User: The target is ribosome-binding factor A from Chloroflexota.

Target sequence: MPSRRIERINHLLRQEIADLLTREVKDATLHSALISITDVETSSDLRSAKVYFSVYGDEEEIKAAEAHLKRASGFLHHNLKERLDLRHTPYLEFVVDRSLARGDRIMRLMRTIEEERGHQEP

Starting minibinder: SIAEKIDFLEKEASELLEEAAGKEGNKKHYKQNYKLLSRAYSLGKEFVEKEGDEEDKEKLEKIKKLIAQIKKLLKQ

Co-folded model of the target and the binder:
């Protein structure tokens, strides 16, 4: 279980990365509008962080978003360094998170099974 | 139809197993999906036991095995 400090850093990074991507959308130059940051896991030494993201779209849009984030990683790191007063600003590794979409599909499936059962009851 | 819903459940179970086996994505979210999948399996099983045919029952046994495999991977 991460320390209270690491949890606060994870939350802070999640907010700041999401904010930076939102600013890119306002500039209309990148595909960041399709990207949601779902979780951040910062290493205990604060030198690296896994940034989990989901994408509004299909597999081609996921691949494009991943490529976009990789190209933007230097920009994101630089801006985080300037925004945050940390001794070390972690380098970012972006990881596709398909789990939220899968969970949503399974939950919708359960609702349809329940609805079909209800329609068959006299 | 229930047959279509059972097919969909099998697909989701197979894909979750592949993701978990490949160690891609967020492991804690695989655990959440495993729990949801287990609940969906239980709902489907109840419906198939009352109104399903032998093909639906065979598909449910396959899904049960997939879920067990996912559970083993999550313990590692």

Model: Every structure and outcome here is a computed prediction, and none is a laboratory measurement.

User: The first trial makes the binder replacements Asn33→Ser and Glu51→Asp. What happens?

Model: The pair is predicted to impair binding severely, so the starting design remains the incumbent, the best so far. Asn33 hydrogen-bonds to the backbone of the target's Ser99 and Gly103 and rests against Arg102, while Glu51 only grazes the target's Gln120. Serine may be too short to take over, but the variant has no reliable placement on the target to check this against.

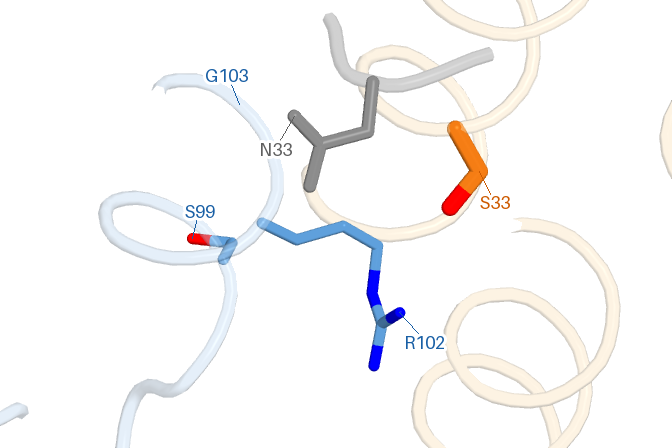
Asn33→Ser, with the variant overlaid on the earlier design's pose, near target Ser99, Arg102 and Gly103; the old side chain is gray, the new one orange and the target's residues blue. Each close-up shows one of several predicted models, with close polar atoms joined by dashes; the discussion ignores those that don't recur across predictions.

User: What about Lys5→Leu, Glu12→Lys and Leu16→Asp?

Model: These come out far behind in the prediction, with no dependable bound structure. In the incumbent, Lys5 forms a salt bridge with the target's Glu116, Glu12 pairs with its Arg102 and Arg105, and Leu16 lies against Arg102. A lysine facing those arginines is probably repelled, though the other replacements may share the blame.

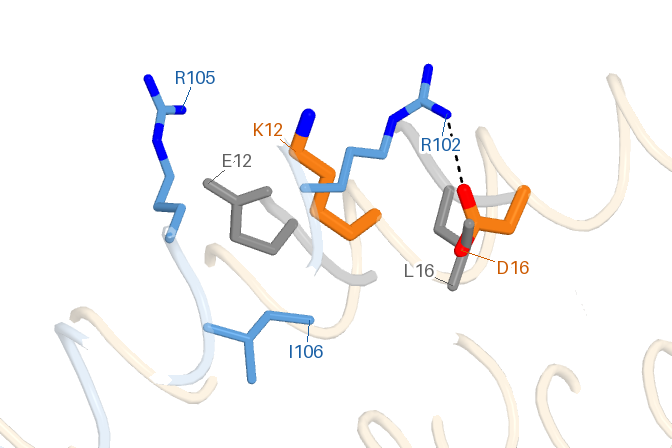
Glu12→Lys and Leu16→Asp beside target Arg102, Arg105 and Ile106.

User: And Lys5→Arg, Phe8→Ile and Asn33→Asp?

Model: Predicted binding is about unchanged, so they are not kept. Arg5 retains lysine's salt bridge and its packing against the target's Leu109, Thr112 and Ile113, adding a hydrogen bond to Thr112. Ile8 touches Leu109 but loses Arg105. Asp33, shaped much like asparagine, still hydrogen-bonds to the target's Gly103 backbone, though no longer to that of Ser99.

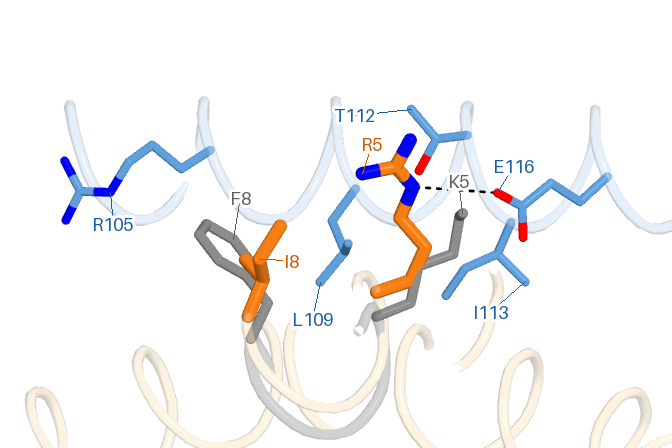
Lys5→Arg and Phe8→Ile with target Arg105, Leu109, Thr112, Ile113 and Glu116.

User: How do Leu37→Tyr and Lys50→Arg fare?

Model: They finish level with the incumbent in the prediction. Tyr37 preserves leucine's contact with the target's Ile106 and also reaches Arg102, so there seems to be room for a ring. Neither lysine nor arginine at binder position 50 engages the target consistently.

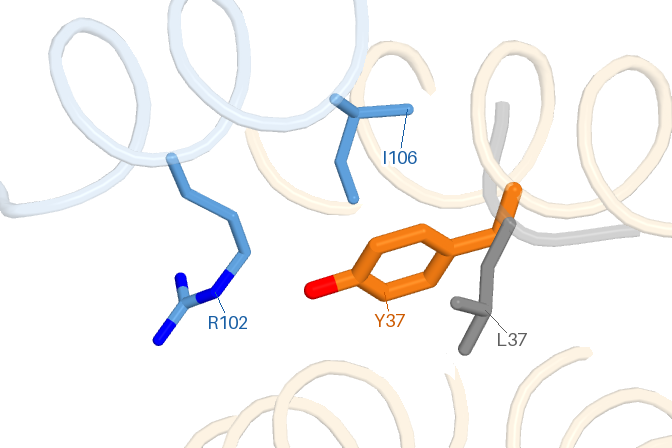
Leu37→Tyr next to target Arg102 and Ile106.

User: Next come Glu15→Gly, Glu19→Val and Leu36→Lys.

Model: This set is expected to hurt. The glutamates form salt bridges with the target's Arg102, which glycine and valine merely brush. Lys36 keeps leucine's contacts with the target's Ile106 and Met107 but loses Gly103, and the binder's Leu37 comes away from Ile106. Lost charge pairing and a charge on a nonpolar patch are both plausible causes.

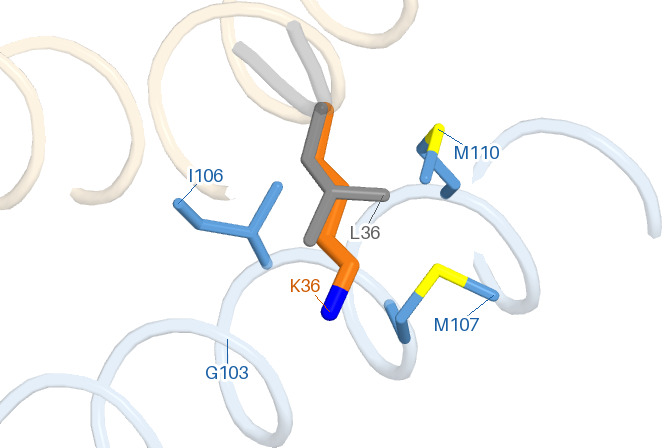
Leu36→Lys among target Gly103, Ile106, Met107 and Met110.

User: What do Glu12→Asp and Leu16→Met do?

Model: They make little difference to predicted binding. The shorter Asp12 holds the salt bridge with the target's Arg105 but gives up Arg102 and Ile106. Met16 leans on Arg102 as leucine does, and the binder's Glu15 picks up Arg105. The neighboring acids appear able to share these arginines in several ways.

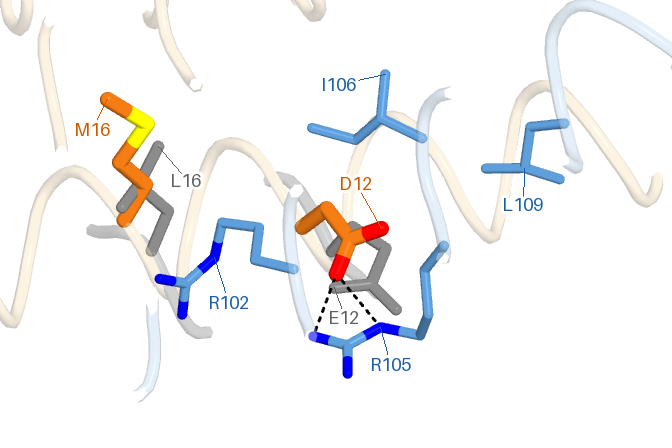
Glu12→Asp and Leu16→Met with target Arg102, Arg105, Ile106 and Leu109.

User: And Leu9→Phe with Phe47→Leu?

Model: The prediction is essentially a tie. Phe9 takes over leucine's contact with the target's Leu109, while binder position 47 shifts from the target's Gln120 to Ile113. Both side chains stay hydrophobic, and their exact shape seems to matter little.

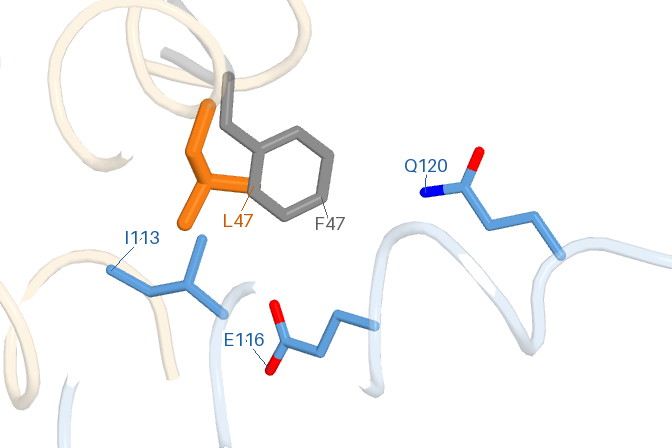
Phe47→Leu near target Ile113, Glu116 and Gln120.

User: What follows from Leu43→Arg, Phe47→Asn and Glu51→Ser?

Model: Predicted binding holds roughly steady. Leu43 sits against the target's Met110 and Glu114; arginine loses Met110 but forms a salt bridge with Glu114, possibly an even exchange. Asn47 touches the target's Arg117 instead of Gln120, and Ser51 has no lasting contact. This stretch of the binder's second helix evidently accepts polar residues.

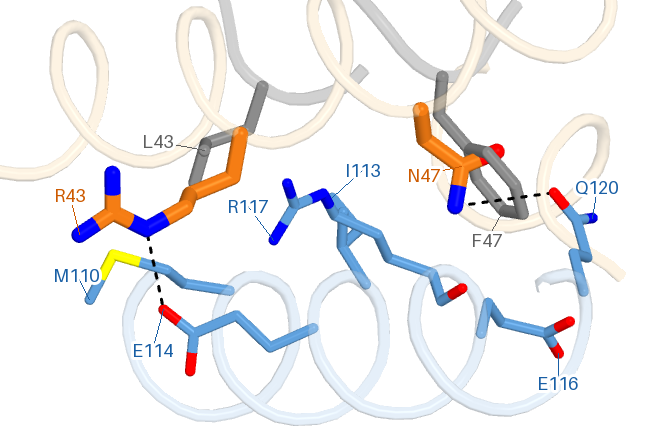
Leu43→Arg and Phe47→Asn with target Met110, Ile113, Glu114, Glu116, Arg117 and Gln120.

User: Now Glu19→Trp, Lys28→Asn and Glu46→Asp.

Model: The variant is predicted to bind worse. Each replacement removes a salt bridge to the target: Glu19 with Arg102, Lys28 with Asp39, and Glu46 with Arg117. Trp19 only skims Arg98 and Arg102, and the binder's Asn26 also loses its hydrogen bond to Asp39. Asp46 keeps its charge but presumably lacks the reach. The individual costs cannot be separated.

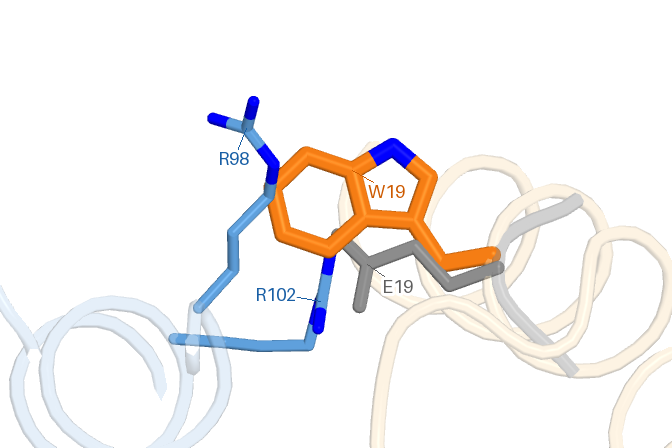
Glu19→Trp beside target Arg98 and Arg102.

User: What about Ser1→Thr, Phe8→Leu and Leu37→Gly?

Model: Together they are predicted to diminish binding sharply, and the variant finds no convincing pose. Ser1 hardly meets the target, and Phe8, which covers its Arg105 and Leu109, has already proved replaceable by isoleucine. That points tentatively to Gly37, which removes the side chain resting on the target's Ile106 and may weaken the binder's helix.

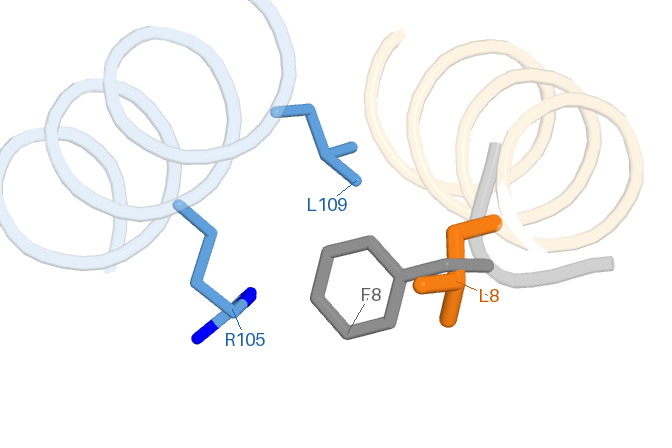
Phe8→Leu near target Arg105 and Leu109.

User: And Asn33→Tyr with Leu36→His?

Model: This pair falls far behind in the prediction, leaving no trustworthy complex to inspect. The original residues both sit close to the target's Gly103. Tyrosine may be too bulky for asparagine's backbone hydrogen bonds, and histidine may be a poor partner for the target's nonpolar Ile106 and Met107. Either could be responsible.

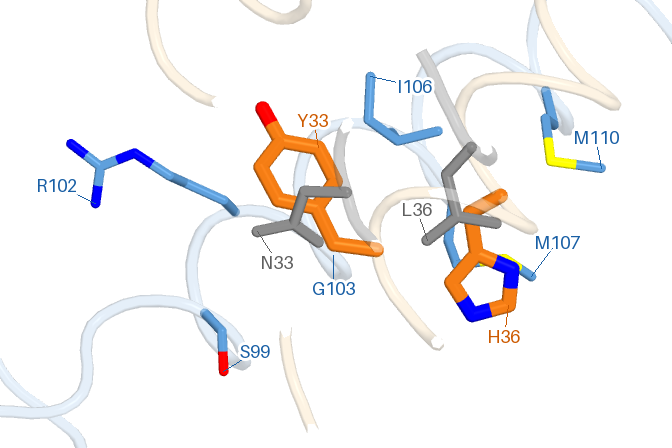
Asn33→Tyr and Leu36→His with target Ser99, Arg102, Gly103, Ile106, Met107 and Met110.

User: How about Ser1→Thr, Leu16→Phe and Glu19→Gln?

Model: No real change in binding is predicted. Thr1 stays clear of the target, and Phe16 takes leucine's place against its Arg102. Gln19 trades the salt bridge with Arg102 for a hydrogen bond, and the binder's Glu15 loses its own bridge there. A polar partner at position 19 may therefore suffice, something valine and tryptophan did not provide.

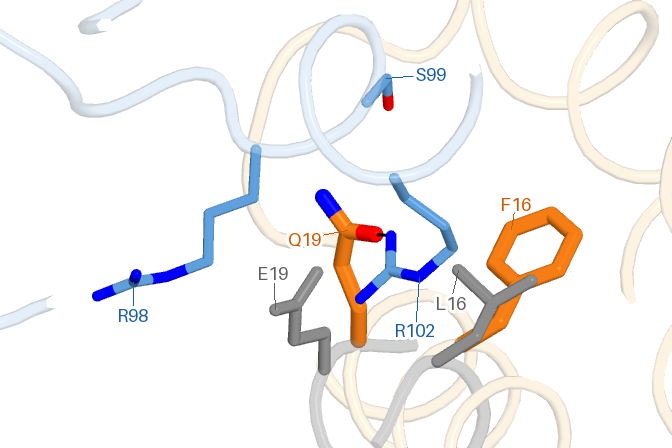
Glu19→Gln and Leu16→Phe near target Arg98, Ser99 and Arg102.

User: What happens with Lys5→Trp, Leu37→Asn and Ala40→Ile?

Model: They are expected to hurt badly, and the binding arrangement becomes uncertain. Trp5 cannot form lysine's salt bridge with the target's Glu116, Asn37 puts a polar group where leucine meets Ile106, and Ile40 adds bulk where alanine already touches Met110. Crowding or lost hydrophobic contact could explain the result.

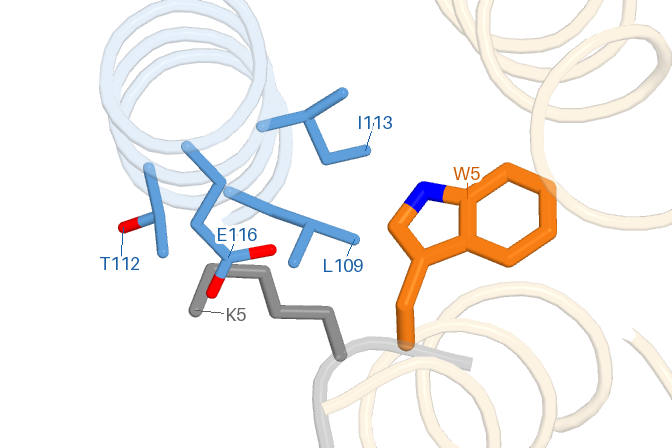
Lys5→Trp with target Leu109, Thr112, Ile113 and Glu116.

User: And Gly44→Ala with Lys50→Glu?

Model: This pair is predicted to improve binding and becomes the incumbent. Lys50 had no stable partner, whereas Glu50 forms a salt bridge with the target's Arg117, which suggests why an acid suits a position where arginine added nothing. Ala44, like glycine, only grazes the target's Ile113, but may steady the helix. The binder's Arg39 also gains contact with the target's Met110. Neither replacement is tested alone, so the credit is shared.

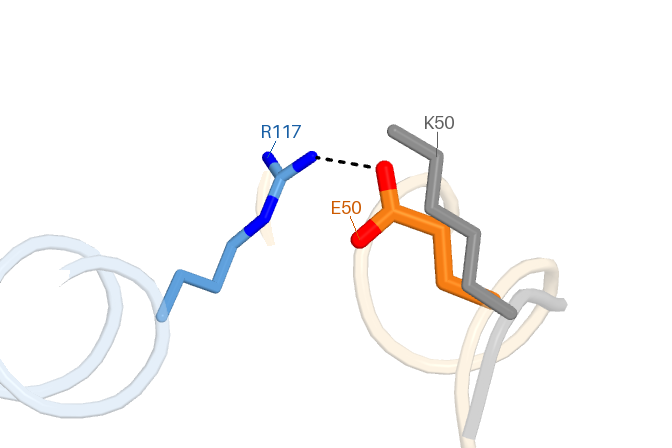
Lys50→Glu beside target Arg117.

User: On that incumbent, what do Phe8→Ala and Leu16→Ile do?

Model: They leave predicted binding about where it is and are not carried forward. Ala8 loses the target's Arg105 yet still touches Leu109, and Ile16 maintains the contact with Arg102. The ring at binder position 8 thus appears dispensable.

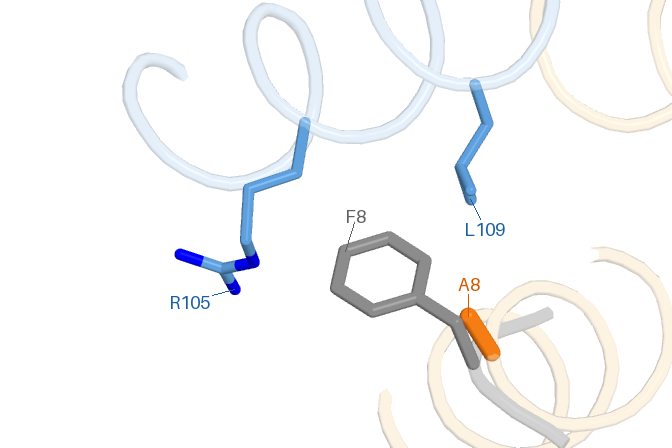
Phe8→Ala near target Arg105 and Leu109.

User: And Lys5→Ile with Glu19→Asp?

Model: The prediction puts them on a par with the incumbent. Ile5 gives up the salt bridge but nestles against the target's Leu109, Thr112, Ile113 and Glu116, while Asp19 still pairs with Arg102. Position 5 apparently needs no charge, so losing that bridge alone is unlikely to explain the earlier leucine and tryptophan variants.

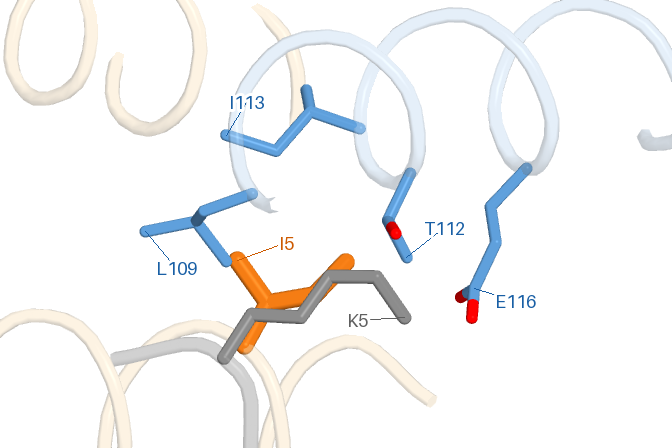
Lys5→Ile with target Leu109, Thr112, Ile113 and Glu116.

User: What about Glu24→Ser, Tyr30→Met and Lys75→Ala?

Model: These come out ahead in the prediction and are kept. Ser24, like the glutamate before it, scarcely reaches the target's Val96, Met30 just brushes Ser99, and position 75 remains off the interface. Elsewhere, the binder's Asn33 gains hydrogen bonds to the target's Ser99 and Arg102, and Glu15 switches from Arg102 to Arg105. The replaced residues' own contacts do not explain the gain, which may be indirect.

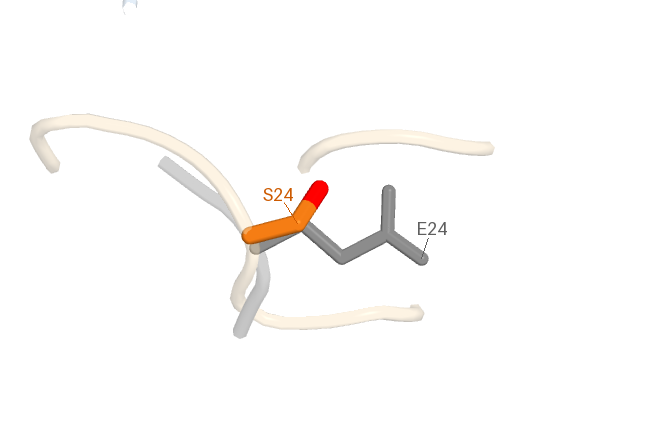
Glu24→Ser, with no target residue close enough to be drawn.

User: Which design is best overall, and what does this target want?

Model: The best is this last incumbent, carrying Glu24→Ser, Tyr30→Met, Gly44→Ala, Lys50→Glu and Lys75→Ala. It is predicted to bind far better than the start, with a confidently modelled interface.

Final sequence: SIAEKIDFLEKEASELLEEAAGKSGNKKHMKQNYKLLSRAYSLAKEFVEEEGDEEDKEKLEKIKKLIAQIKKLLAQ

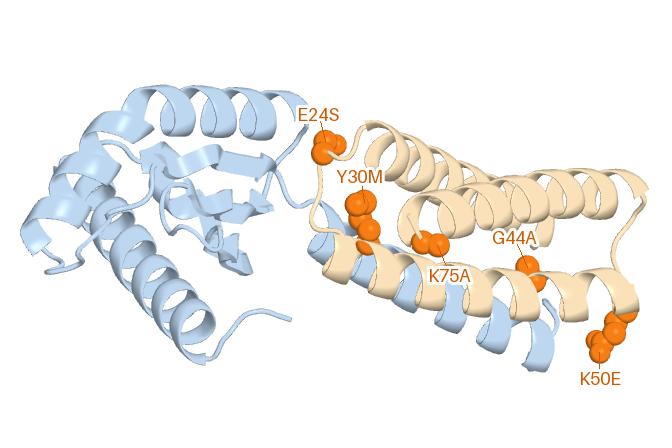
The final complex, with the target pale blue, the binder pale orange and side chains that differ from the start as orange spheres.

The predictions favor a binder that covers the target's nonpolar Ile106, Met107, Leu109, Met110 and Ile113 and supplies acids to the arginines around them. Binder Glu12, Glu15 and Glu19 face Arg102 and Arg105, while Glu46 and Glu50 meet Arg117. Aspartate is tolerated at 12, and aspartate or glutamine at 19. Near the target's Ser99 and Gly103, they favor asparagine or aspartate at binder position 33, leucine at 36, leucine or tyrosine at 37 and alanine at 40. Binder Asn26 and Lys28 hold the target's Asp39. Position 16 accepts varied hydrophobic residues, position 5 takes lysine, arginine or isoleucine, and 8, 9, 43 and 47 allow some latitude.

The predictions disfavor lysine at binder position 12, stripping away several salt bridges together, serine or tyrosine at 33, lysine or histidine at 36, and glycine or asparagine at 37. Each warning comes from combined replacements, so the role of any single residue remains an inference.